# Editing a nanobody against a DUF2059 domain-containing protein

The target, a DUF2059 domain-containing protein: MPRIQKLLLPLLFTAALAACDQKPTREEQILANLPLQEAYDHNIERMAALLTRTHPQLDAATISNVLRKHLTVEDQRQDLYKLYSEKNFSDAEFATIVAATHDPAKAKALEQTEEGKRLSDKLTGLMRETARDKKVQALAEQRMQQVEQELEKLEKPGA

The starting nanobody, numbered sequentially along its chain: QVQLQESGGGTVQPGGSLKLSCSAAPEKGIIIYLMGWFRQAPGQEREFVAGIRGSDGKTYYADSVKGRFTISRDNAMNAVYLQMNSVKAEDTAVYYCAAILPMILGLDLDQKIYWGQGTQVTVSS

Modelled complex:
């Protein structure tokens, strides 16, 4: 590095330390480390493929568009923020989950440890508690009813 | 979160009839969006056969079984039935009961479909 840049480093360190003192929020870490868009797209595509069987007059692209209108990636993002929040998982626990999500060999090795079993049980328990919530169930059912209503309109002959 | 048990599989002659049953044991408070039947013949992918929507009982059938198979339900028993009539050799498969939950985005990174262990149906001349 040029010697002039070394003299400017204290000022850059001061500005950089102010920026670096703001550790990323858990929400920022979730967005950076979990494959949200890919998982959302996969979930929509699998549901669309299923619905082509129950709505054979409609193609998968049409059904996918209806699904995305009523079940948005923003909805999934908000639910992930709640599930993986700092209230539920420490920074160390979250880092372990992220590592396991990215590496199947690490996930498998982790399952054989007491910490991994505890963490897996904790995640499973939180997901089950959320799924049993009456408001969550009612909203999910309402969204699927809206999807079905729109698909049925698209299937109607021009009557 | 949903346990499924199938029964009623077996051997049947072409043109004969068979009734499959599936009981669902969802955890309390879990809503099932769709229950139904899929089948898988050797060397083929699992294919949809018939379904019944949980909210209003609307039924759905694959073209290959329309007019021959009837899906029905018993809400008191959380059970779904597949009446198979006029069976053909091509109906030979392992039949799987399935329960599809409404999409609850953000709970996990995969769609919620629960499967039974399967019951063999063999149509033999």
């Amino acid at each position: 590095m040029p010697r002039i840049q070394k003299l400017l480093l204290p000022l850059l360190f001061t500005a950089a330390l102010a920026a670096c003192d703001q550790k990323p929020t858990r929400e920022e870490q979730i967005l950076a480390n979990l494959p949200l868009q890919e998982a959302y797209d996969h979930n929509i595509e699998r549901m669309a493929a299923l619905l082509t069987r129950t709505h054979p007059q409609l193609d998968a692209a049409t059904i996918s568009n209806v699904l995305r209108k009523h079940l948005t990636v923003e909805d999934q993002r908000q639910d992930l923020y709640k599930l993986y929040s700092e209230k539920n998982f420490s920074d160390a626990e979250f880092a372990t989950i992220v590592a396991a999500t990215h590496d199947p060999a690490k996930a498998k090795a982790l399952e054989q440890t007491e910490e991994g079993k505890r963490l897996s049980d904790k995640l499973t328990g939180l997901m089950r508690e959320t799924a049993r919530d009456k408001k969550v169930q009612a909203l999910a059912e309402q969204r699927m009813q809206q999807v079905e209503q729109e698909l049925e309109k698209l299937e109607k002959p021009g009557a | 979160q949903v346990q499924l048990q199938e029964s009623g599989g077996g051997t049947v002659q072409p043109g004969g009839s068979l009734k499959l049953s599936c009981s669902a044991a969802p955890e309390k408070g879990i809503i099932i969006y769709l229950m139904g039947w899929f089948r898988q013949a050797p060397g083929q992918e699992r294919e949809f056969v018939a379904g019944i929507r949980g909210s209003d009982g609307k039924t759905y059938y694959a073209d290959s079984v329309k007019g021959r198979f009837t899906i029905s339900r018993d809400n008191a028993m959380n059970a779904v039935y597949l009446q198979m009539n006029s069976v053909k050799a091509e109906d030979t498969a392992v039949y799987y009961c399935a329960a599809i939950l409404p999409m609850i985005l953000g709970l996990d990174l995969d769609q919620k479909i629960y499967w039974g262990q399967g019951t063999q149906v063999t149509v033999s001349s």

Every structure and outcome here came from computational prediction, and nothing was measured in a lab.

## Round 1: Trp28 and His53

Tryptophan in place of Lys28 in the nanobody's CDR1 loop, with histidine in place of Arg53 in CDR2, gave a large predicted loss. Lys28 had only grazed the target's Arg132, and tryptophan found no lasting partner. Arg53 had formed salt bridges with target Glu148 and Glu152, whereas histidine reached only Glu148, with a hydrogen bond. Binder Ile31 also lost its backbone hydrogen bond to target Gln137, so the cost may have come from disturbing CDR1. The starting design remained the current lead.

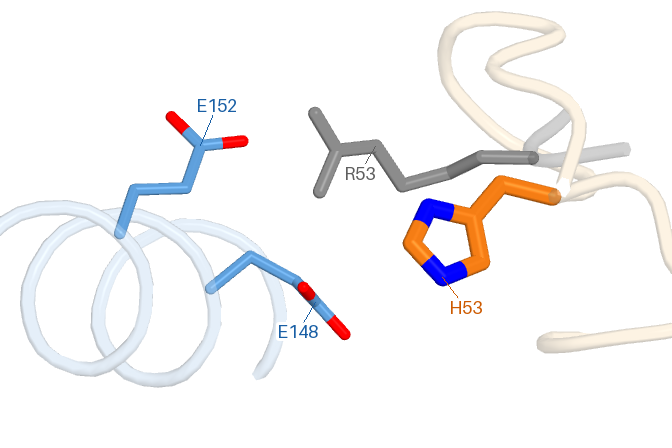
Histidine (orange) in place of Arg53 (gray), with target Glu148 and Glu152 (blue). Dashes in these pictures mark polar contacts in a single prediction; the text goes by what most predictions agree on, which may be fewer bonds.

## Round 2: Arg55 and Phe103

With arginine in place of Ser55 in CDR2 and phenylalanine in place of Met103 in CDR3, predicted affinity increased. Arg55 rested against target Gln145, which serine had hardly reached. Met103 had touched target Asn43, Ile44, Met47 and Leu71, while phenylalanine settled among Met47, Leu50, Leu51, Leu67 and Met144. An aromatic ring plausibly suited this wholly nonpolar patch, although the round did not separate the edits. Both were carried forward.

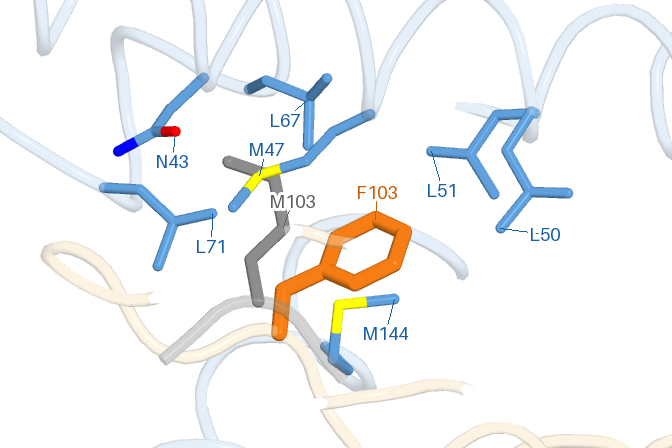
Phenylalanine in place of Met103, with target Met47, Leu50, Leu51, Leu67 and Met144.

## Round 3: Glu60 and Leu108

Glutamate in place of Tyr60 in CDR2 and leucine in place of Asp108 in CDR3 made a far poorer predicted binder. In the current lead, Tyr60 lay against target Thr54, and Asp108 formed a salt bridge with target Arg46. Leucine cannot pair with a charge, which may have mattered, but the variant could not be placed reliably enough to read its contacts.

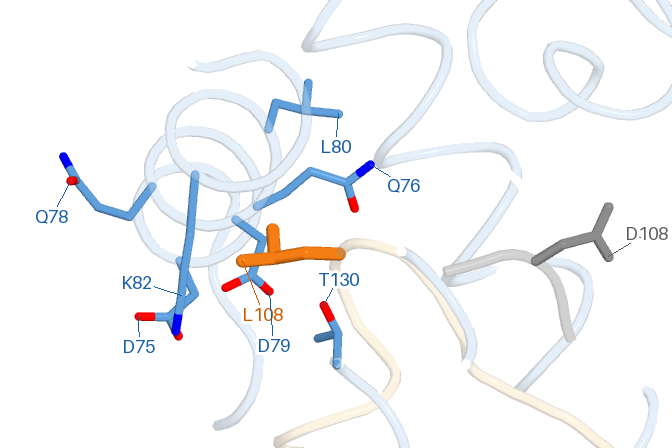
Leucine in place of Asp108, overlaid on the lead's pose, with target Gln76, Asp79 and Thr130.

## Round 4: Thr60 and Ile112

Threonine in place of Tyr60, with isoleucine in place of Lys112 in CDR3, was predicted to boost binding, and this became the current lead. Threonine kept the contact with target Thr54. Position 112 stayed peripheral, brushing target Met47 before and Ala131 after. Elsewhere, binder Leu34 reached target Thr54, and binder Lys58 gained a salt bridge to target Glu155. The edited residues' own contacts did not explain the gain.

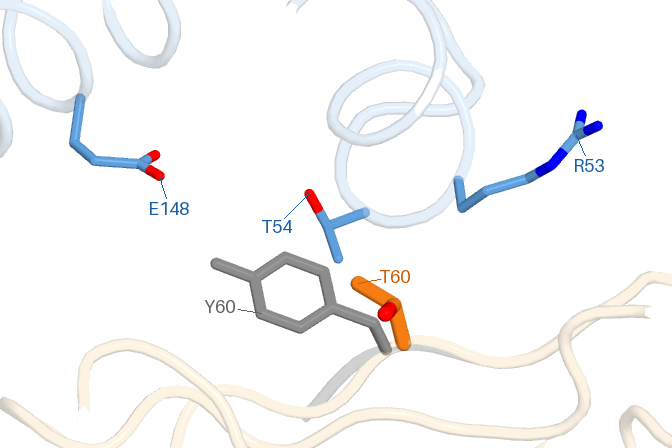
Threonine in place of Tyr60, with target Arg53, Thr54 and Glu148.

## Round 5: Phe33 and Phe104

Phenylalanine in place of both Tyr33 in CDR1 and Ile104 in CDR3 sharply decreased predicted affinity. Phe33 still packed against target Leu51, Met144 and Glu148, but lacked the hydroxyl to hydrogen-bond with Glu148. Position 104 left target Ala131 and Val136 for Asn43, Ile44, Leu71 and Gln76, and the nanobody shifted. Either the missing bond or the extra bulk could have been responsible, and neither edit was kept.

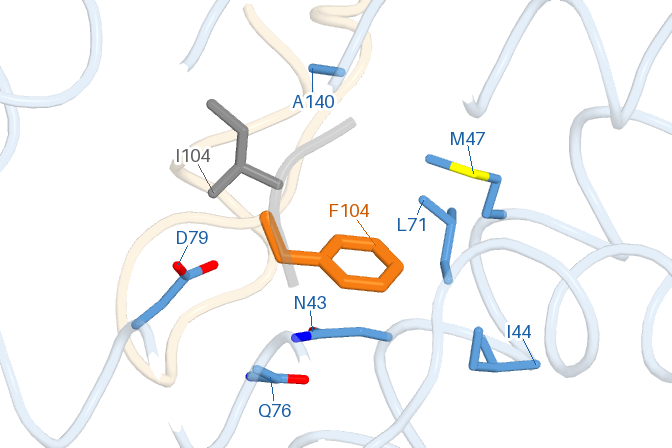
Phenylalanine in place of Ile104, with target Asn43, Ile44, Leu71 and Gln76.

## Round 6: Ser55 and Tyr60

Serine in place of Arg55 and tyrosine in place of Thr60 left predicted binding about the same, so the current lead stood. Serine gave up the packing against target Gln145, while tyrosine met target Thr54 as threonine had. Binder Lys58 lost its salt bridge to target Glu155 at no evident cost. Since both edits restored starting residues, the earlier gains probably owed more to Phe103 and Ile112.

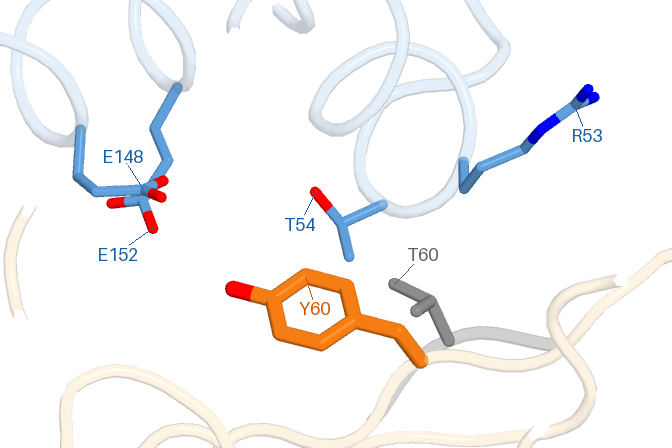
Tyrosine in place of Thr60, with target Arg53, Thr54, Glu148 and Glu152.

## Round 7: Ser101 and Glu110

Two CDR3 edits, serine in place of Leu101 and glutamate in place of Asp110, brought a large predicted loss. Leucine had packed against target Ala131, whereas serine only skimmed target Met47. Glutamate kept aspartate's charge but lost its salt bridge to target Arg46, and the binding pose moved. Charge alone may not have sufficed at 110, or the loop may have needed leucine's nonpolar bulk.

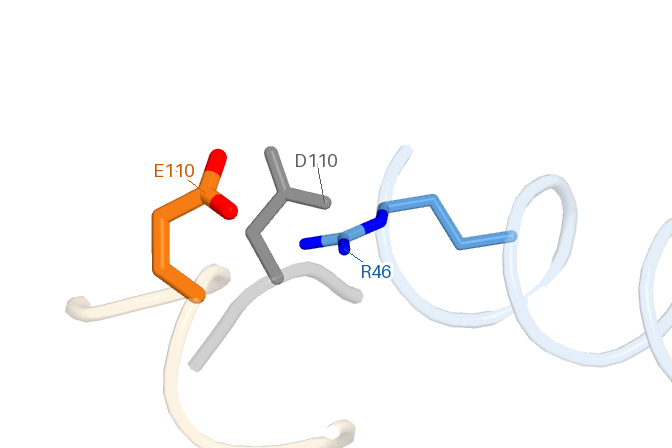
Glutamate in place of Asp110, with target Arg46 and the lead overlaid on the variant's pose.

## Round 8: Val60 and Gly101

Valine in place of Thr60 and glycine in place of Leu101 were predicted to diminish binding. Valine held on to target Thr54 and added Pro56, but glycine lost the contact with target Ala131. The nanobody shifted, and its Ile31 no longer hydrogen-bonded to target Gln137. Glycine frees the backbone and has no side chain to pack, so a looser CDR3 is one reasonable reading.

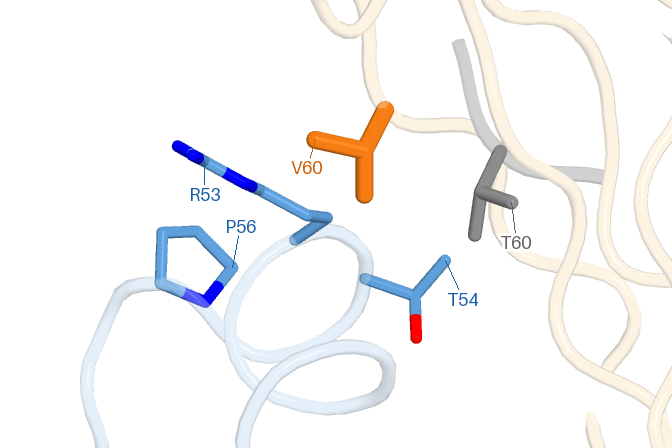
Valine in place of Thr60, with target Arg53, Thr54 and Pro56.

## Round 9: Trp107 and Trp110

With tryptophan in place of both Leu107 and Asp110 in CDR3, predicted affinity decreased steeply. Leu107 had nestled against target Met127, Thr130 and Ala131, while Trp107 met Arg128 and Ala131 in an altered pose. Trp110 exchanged the salt bridge to target Arg46 for contacts with Leu7 and Ala39. Two large rings probably could not fit the loop's existing arrangement.

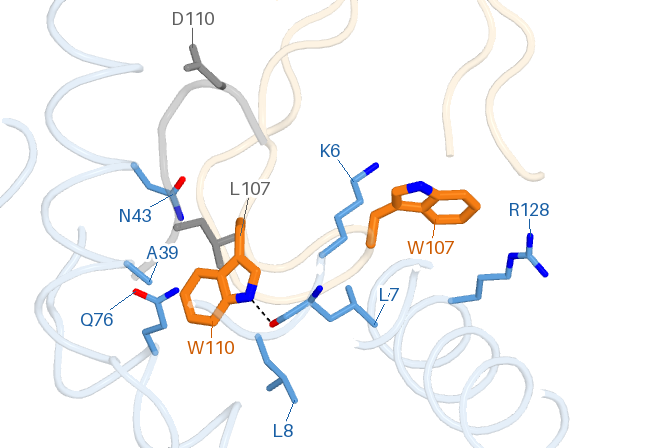
Tryptophan in place of Leu107 and Asp110, with target Leu7, Ala39 and Arg128 and the lead overlaid on the variant's pose.

## Round 10: Asn53 and Ala105

Asparagine in place of the binder's Arg53, with alanine in place of Leu105 in CDR3, made a better predicted binder. Asn53 gave up the salt bridges to target Glu148 and Glu152. Ala105 let go of target Tyr40, Asn43, Ile44 and Met47, kept Leu71 and Gln76, and added Asp75. Meanwhile, binder Leu107 and Leu109 gained backbone hydrogen bonds to target Asn43, and binder Phe103 reached target Leu71. The smaller side chain may have let CDR3 seat more closely, though neither edit was tried alone. Both joined the current lead.

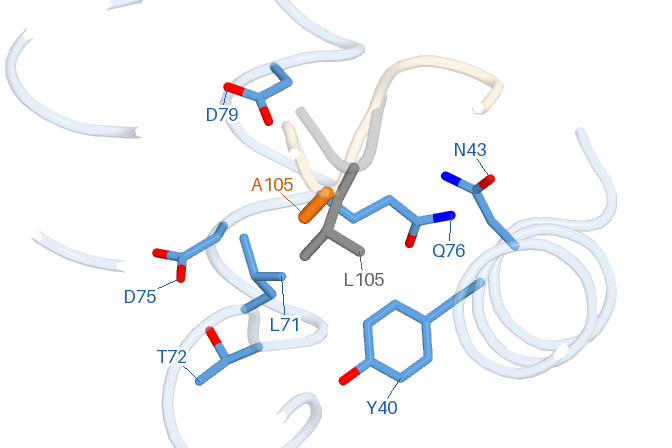
Alanine in place of Leu105, with target Tyr40, Asn43, Leu71, Asp75 and Gln76.

## Round 11: Thr101 and Gly110

Threonine in place of Leu101 and glycine in place of Asp110 produced a heavy predicted loss. In the current lead, Leu101 touched target Ala131, while Asp110 made a salt bridge to target Arg46 and a backbone hydrogen bond to target Arg128. No trustworthy pose emerged for the variant, so blaming the missing charge or the reduced nonpolar bulk remains an inference.

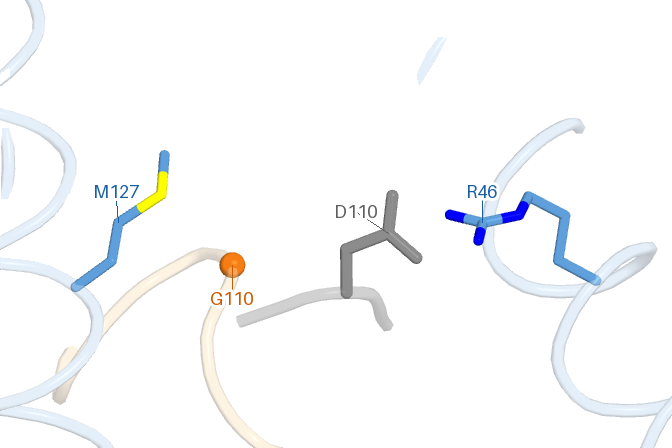
Glycine in place of Asp110, overlaid on the lead's pose, with target Arg46 and Met127.

## Round 12: Asn33 and Ile109

Asparagine in place of Tyr33, with isoleucine in place of Leu109 in CDR3, was predicted to diminish binding greatly. Tyrosine had spanned target Leu51, Met144 and Glu148, but the short, polar asparagine held none of them steadily. Ile109 kept the backbone bond to target Asn43 and the packing against Arg46 and Met47, losing only Leu50. That contrast suggests, without proving, that removing the ring cost more.

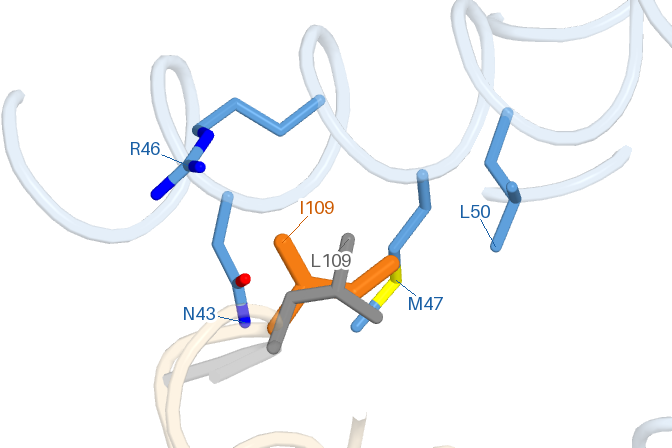
Isoleucine in place of Leu109, with target Asn43, Arg46, Met47 and Leu50.

## Round 13: Asp58 and Leu102

Aspartate in place of Lys58 in CDR2 and leucine in place of Pro102 in CDR3 yielded a much poorer predicted binder. Lys58 had paired with target Glu155, and Pro102 had sat against target Ala140 and Glu141. The variant's placement was too uncertain to interpret. Aspartate might be repelled by that acidic stretch of helix, and losing proline might relax a useful bend in CDR3.

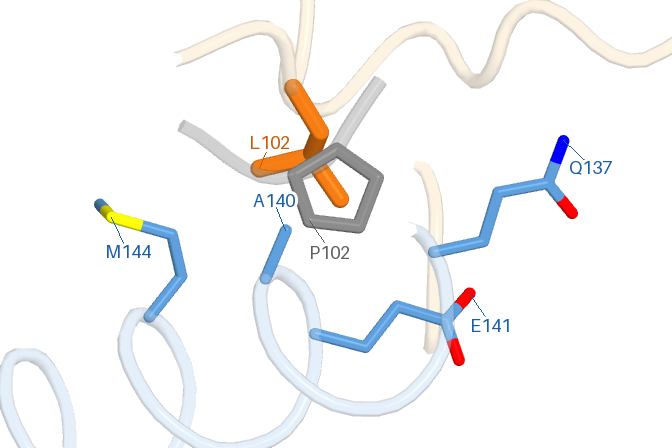
Leucine in place of Pro102, overlaid on the lead's pose, with target Gln137, Ala140, Glu141 and Met144.

## Round 14: Met103 and Tyr107

With methionine in place of Phe103 and tyrosine in place of Leu107, the predicted loss was large. Methionine returned to its original contacts, abandoning target Leu50, Leu51, Leu67 and Met144. Tyr107 gained a hydrogen bond to target Thr130, but both it and binder Leu109 lost their backbone bonds to target Asn43. The result fitted a preference for phenylalanine at 103, though tyrosine may have shared the blame.

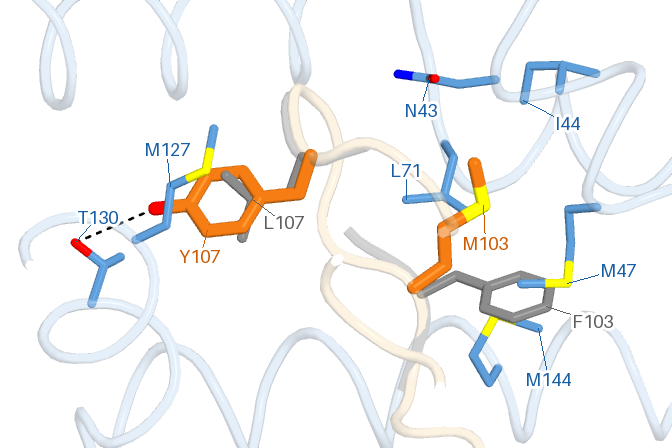
Methionine in place of Phe103 and tyrosine in place of Leu107, with target Asn43, Met47, Leu71, Met127 and Thr130.

## Round 15: Phe106 and Asp109

Phenylalanine in place of Gly106 and aspartate in place of Leu109, both in CDR3, decreased predicted affinity. Phe106 packed against target Gln76, Leu80 and Thr130 but lacked glycine's backbone hydrogen bond to Asp79. Asp109 gained a salt bridge to target Arg46 while losing Asn43, Met47 and Leu50. Binder Phe103 also slipped off target Leu50 and Leu51. The new contacts apparently did not repay those they displaced.

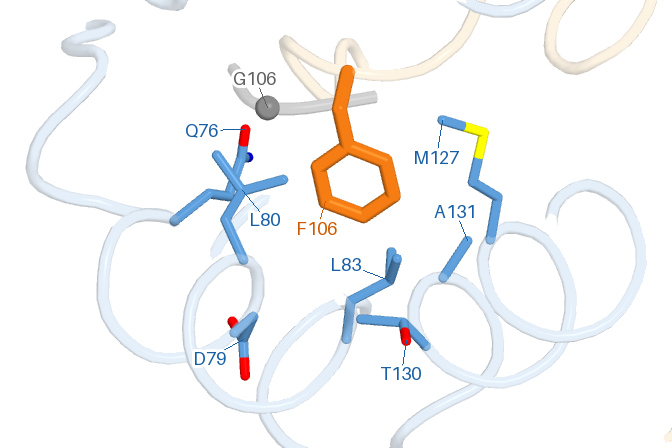
Phenylalanine in place of Gly106, with target Gln76, Asp79, Leu80 and Thr130.

## Round 16: Arg30 and Ile34

In CDR1, arginine in place of Ile30 and isoleucine in place of Leu34 made a far poorer predicted binder. Ile30 had leaned on target Arg132, whereas Arg30 hydrogen-bonded to the backbone of target Ala131 and lay against Gln137. Position 34 still touched target Thr54. Binder Ile31 lost both its packing and its hydrogen bond with target Gln137, suggesting that arginine crowded out its neighbor.

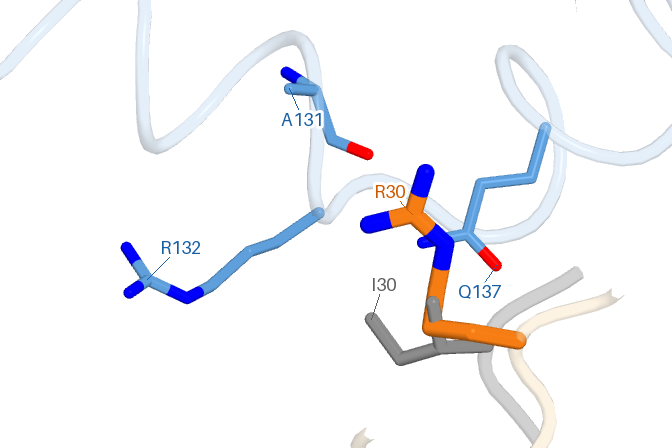
Arginine in place of Ile30, with target Ala131, Arg132 and Gln137.

## What this target wants from a binder

The best design came from round 10 and was a far better predicted binder than the start, with a confidently modelled interface. It carried Asn53, Arg55, Thr60, Phe103, Ala105 and Ile112.

Its sequence: QVQLQESGGGTVQPGGSLKLSCSAAPEKGIIIYLMGWFRQAPGQEREFVAGINGRDGKTTYADSVKGRFTISRDNAMNAVYLQMNSVKAEDTAVYYCAAILPFIAGLDLDQIIYWGQGTQVTVSS

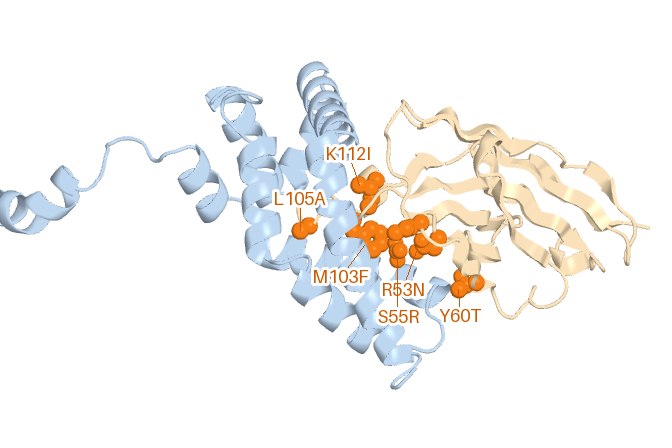
The final complex, with the target pale blue, the binder pale orange and side chains that differ from the start as orange spheres.

Because edits came in pairs, preferences at single positions are inferred. Above all, the predictions favor a CDR3 fitted against the target's helices: phenylalanine at 103 on the nonpolar patch around target Met47, Leu50 and Leu51, small residues at 105 and 106, and leucines at 107 and 109 whose backbones bond to target Asn43. They also favor keeping binder Leu101, Pro102 and Ile104 for packing, and aspartates at 108 and 110 facing target Arg46.

In CDR1, they favor Tyr33, with both its ring and its hydroxyl, and an undisturbed bond from Ile31 to target Gln137. CDR2 looked more forgiving, since positions 53, 55 and 60 each accepted quite different side chains.

The predictions argue against extra bulk at binder positions 104, 106, 107 and 110, small or polar residues at 101, and new acids at 58 or 60. A new salt bridge or hydrogen bond was no guarantee of a predicted gain when the surrounding packing and backbone bonds gave way.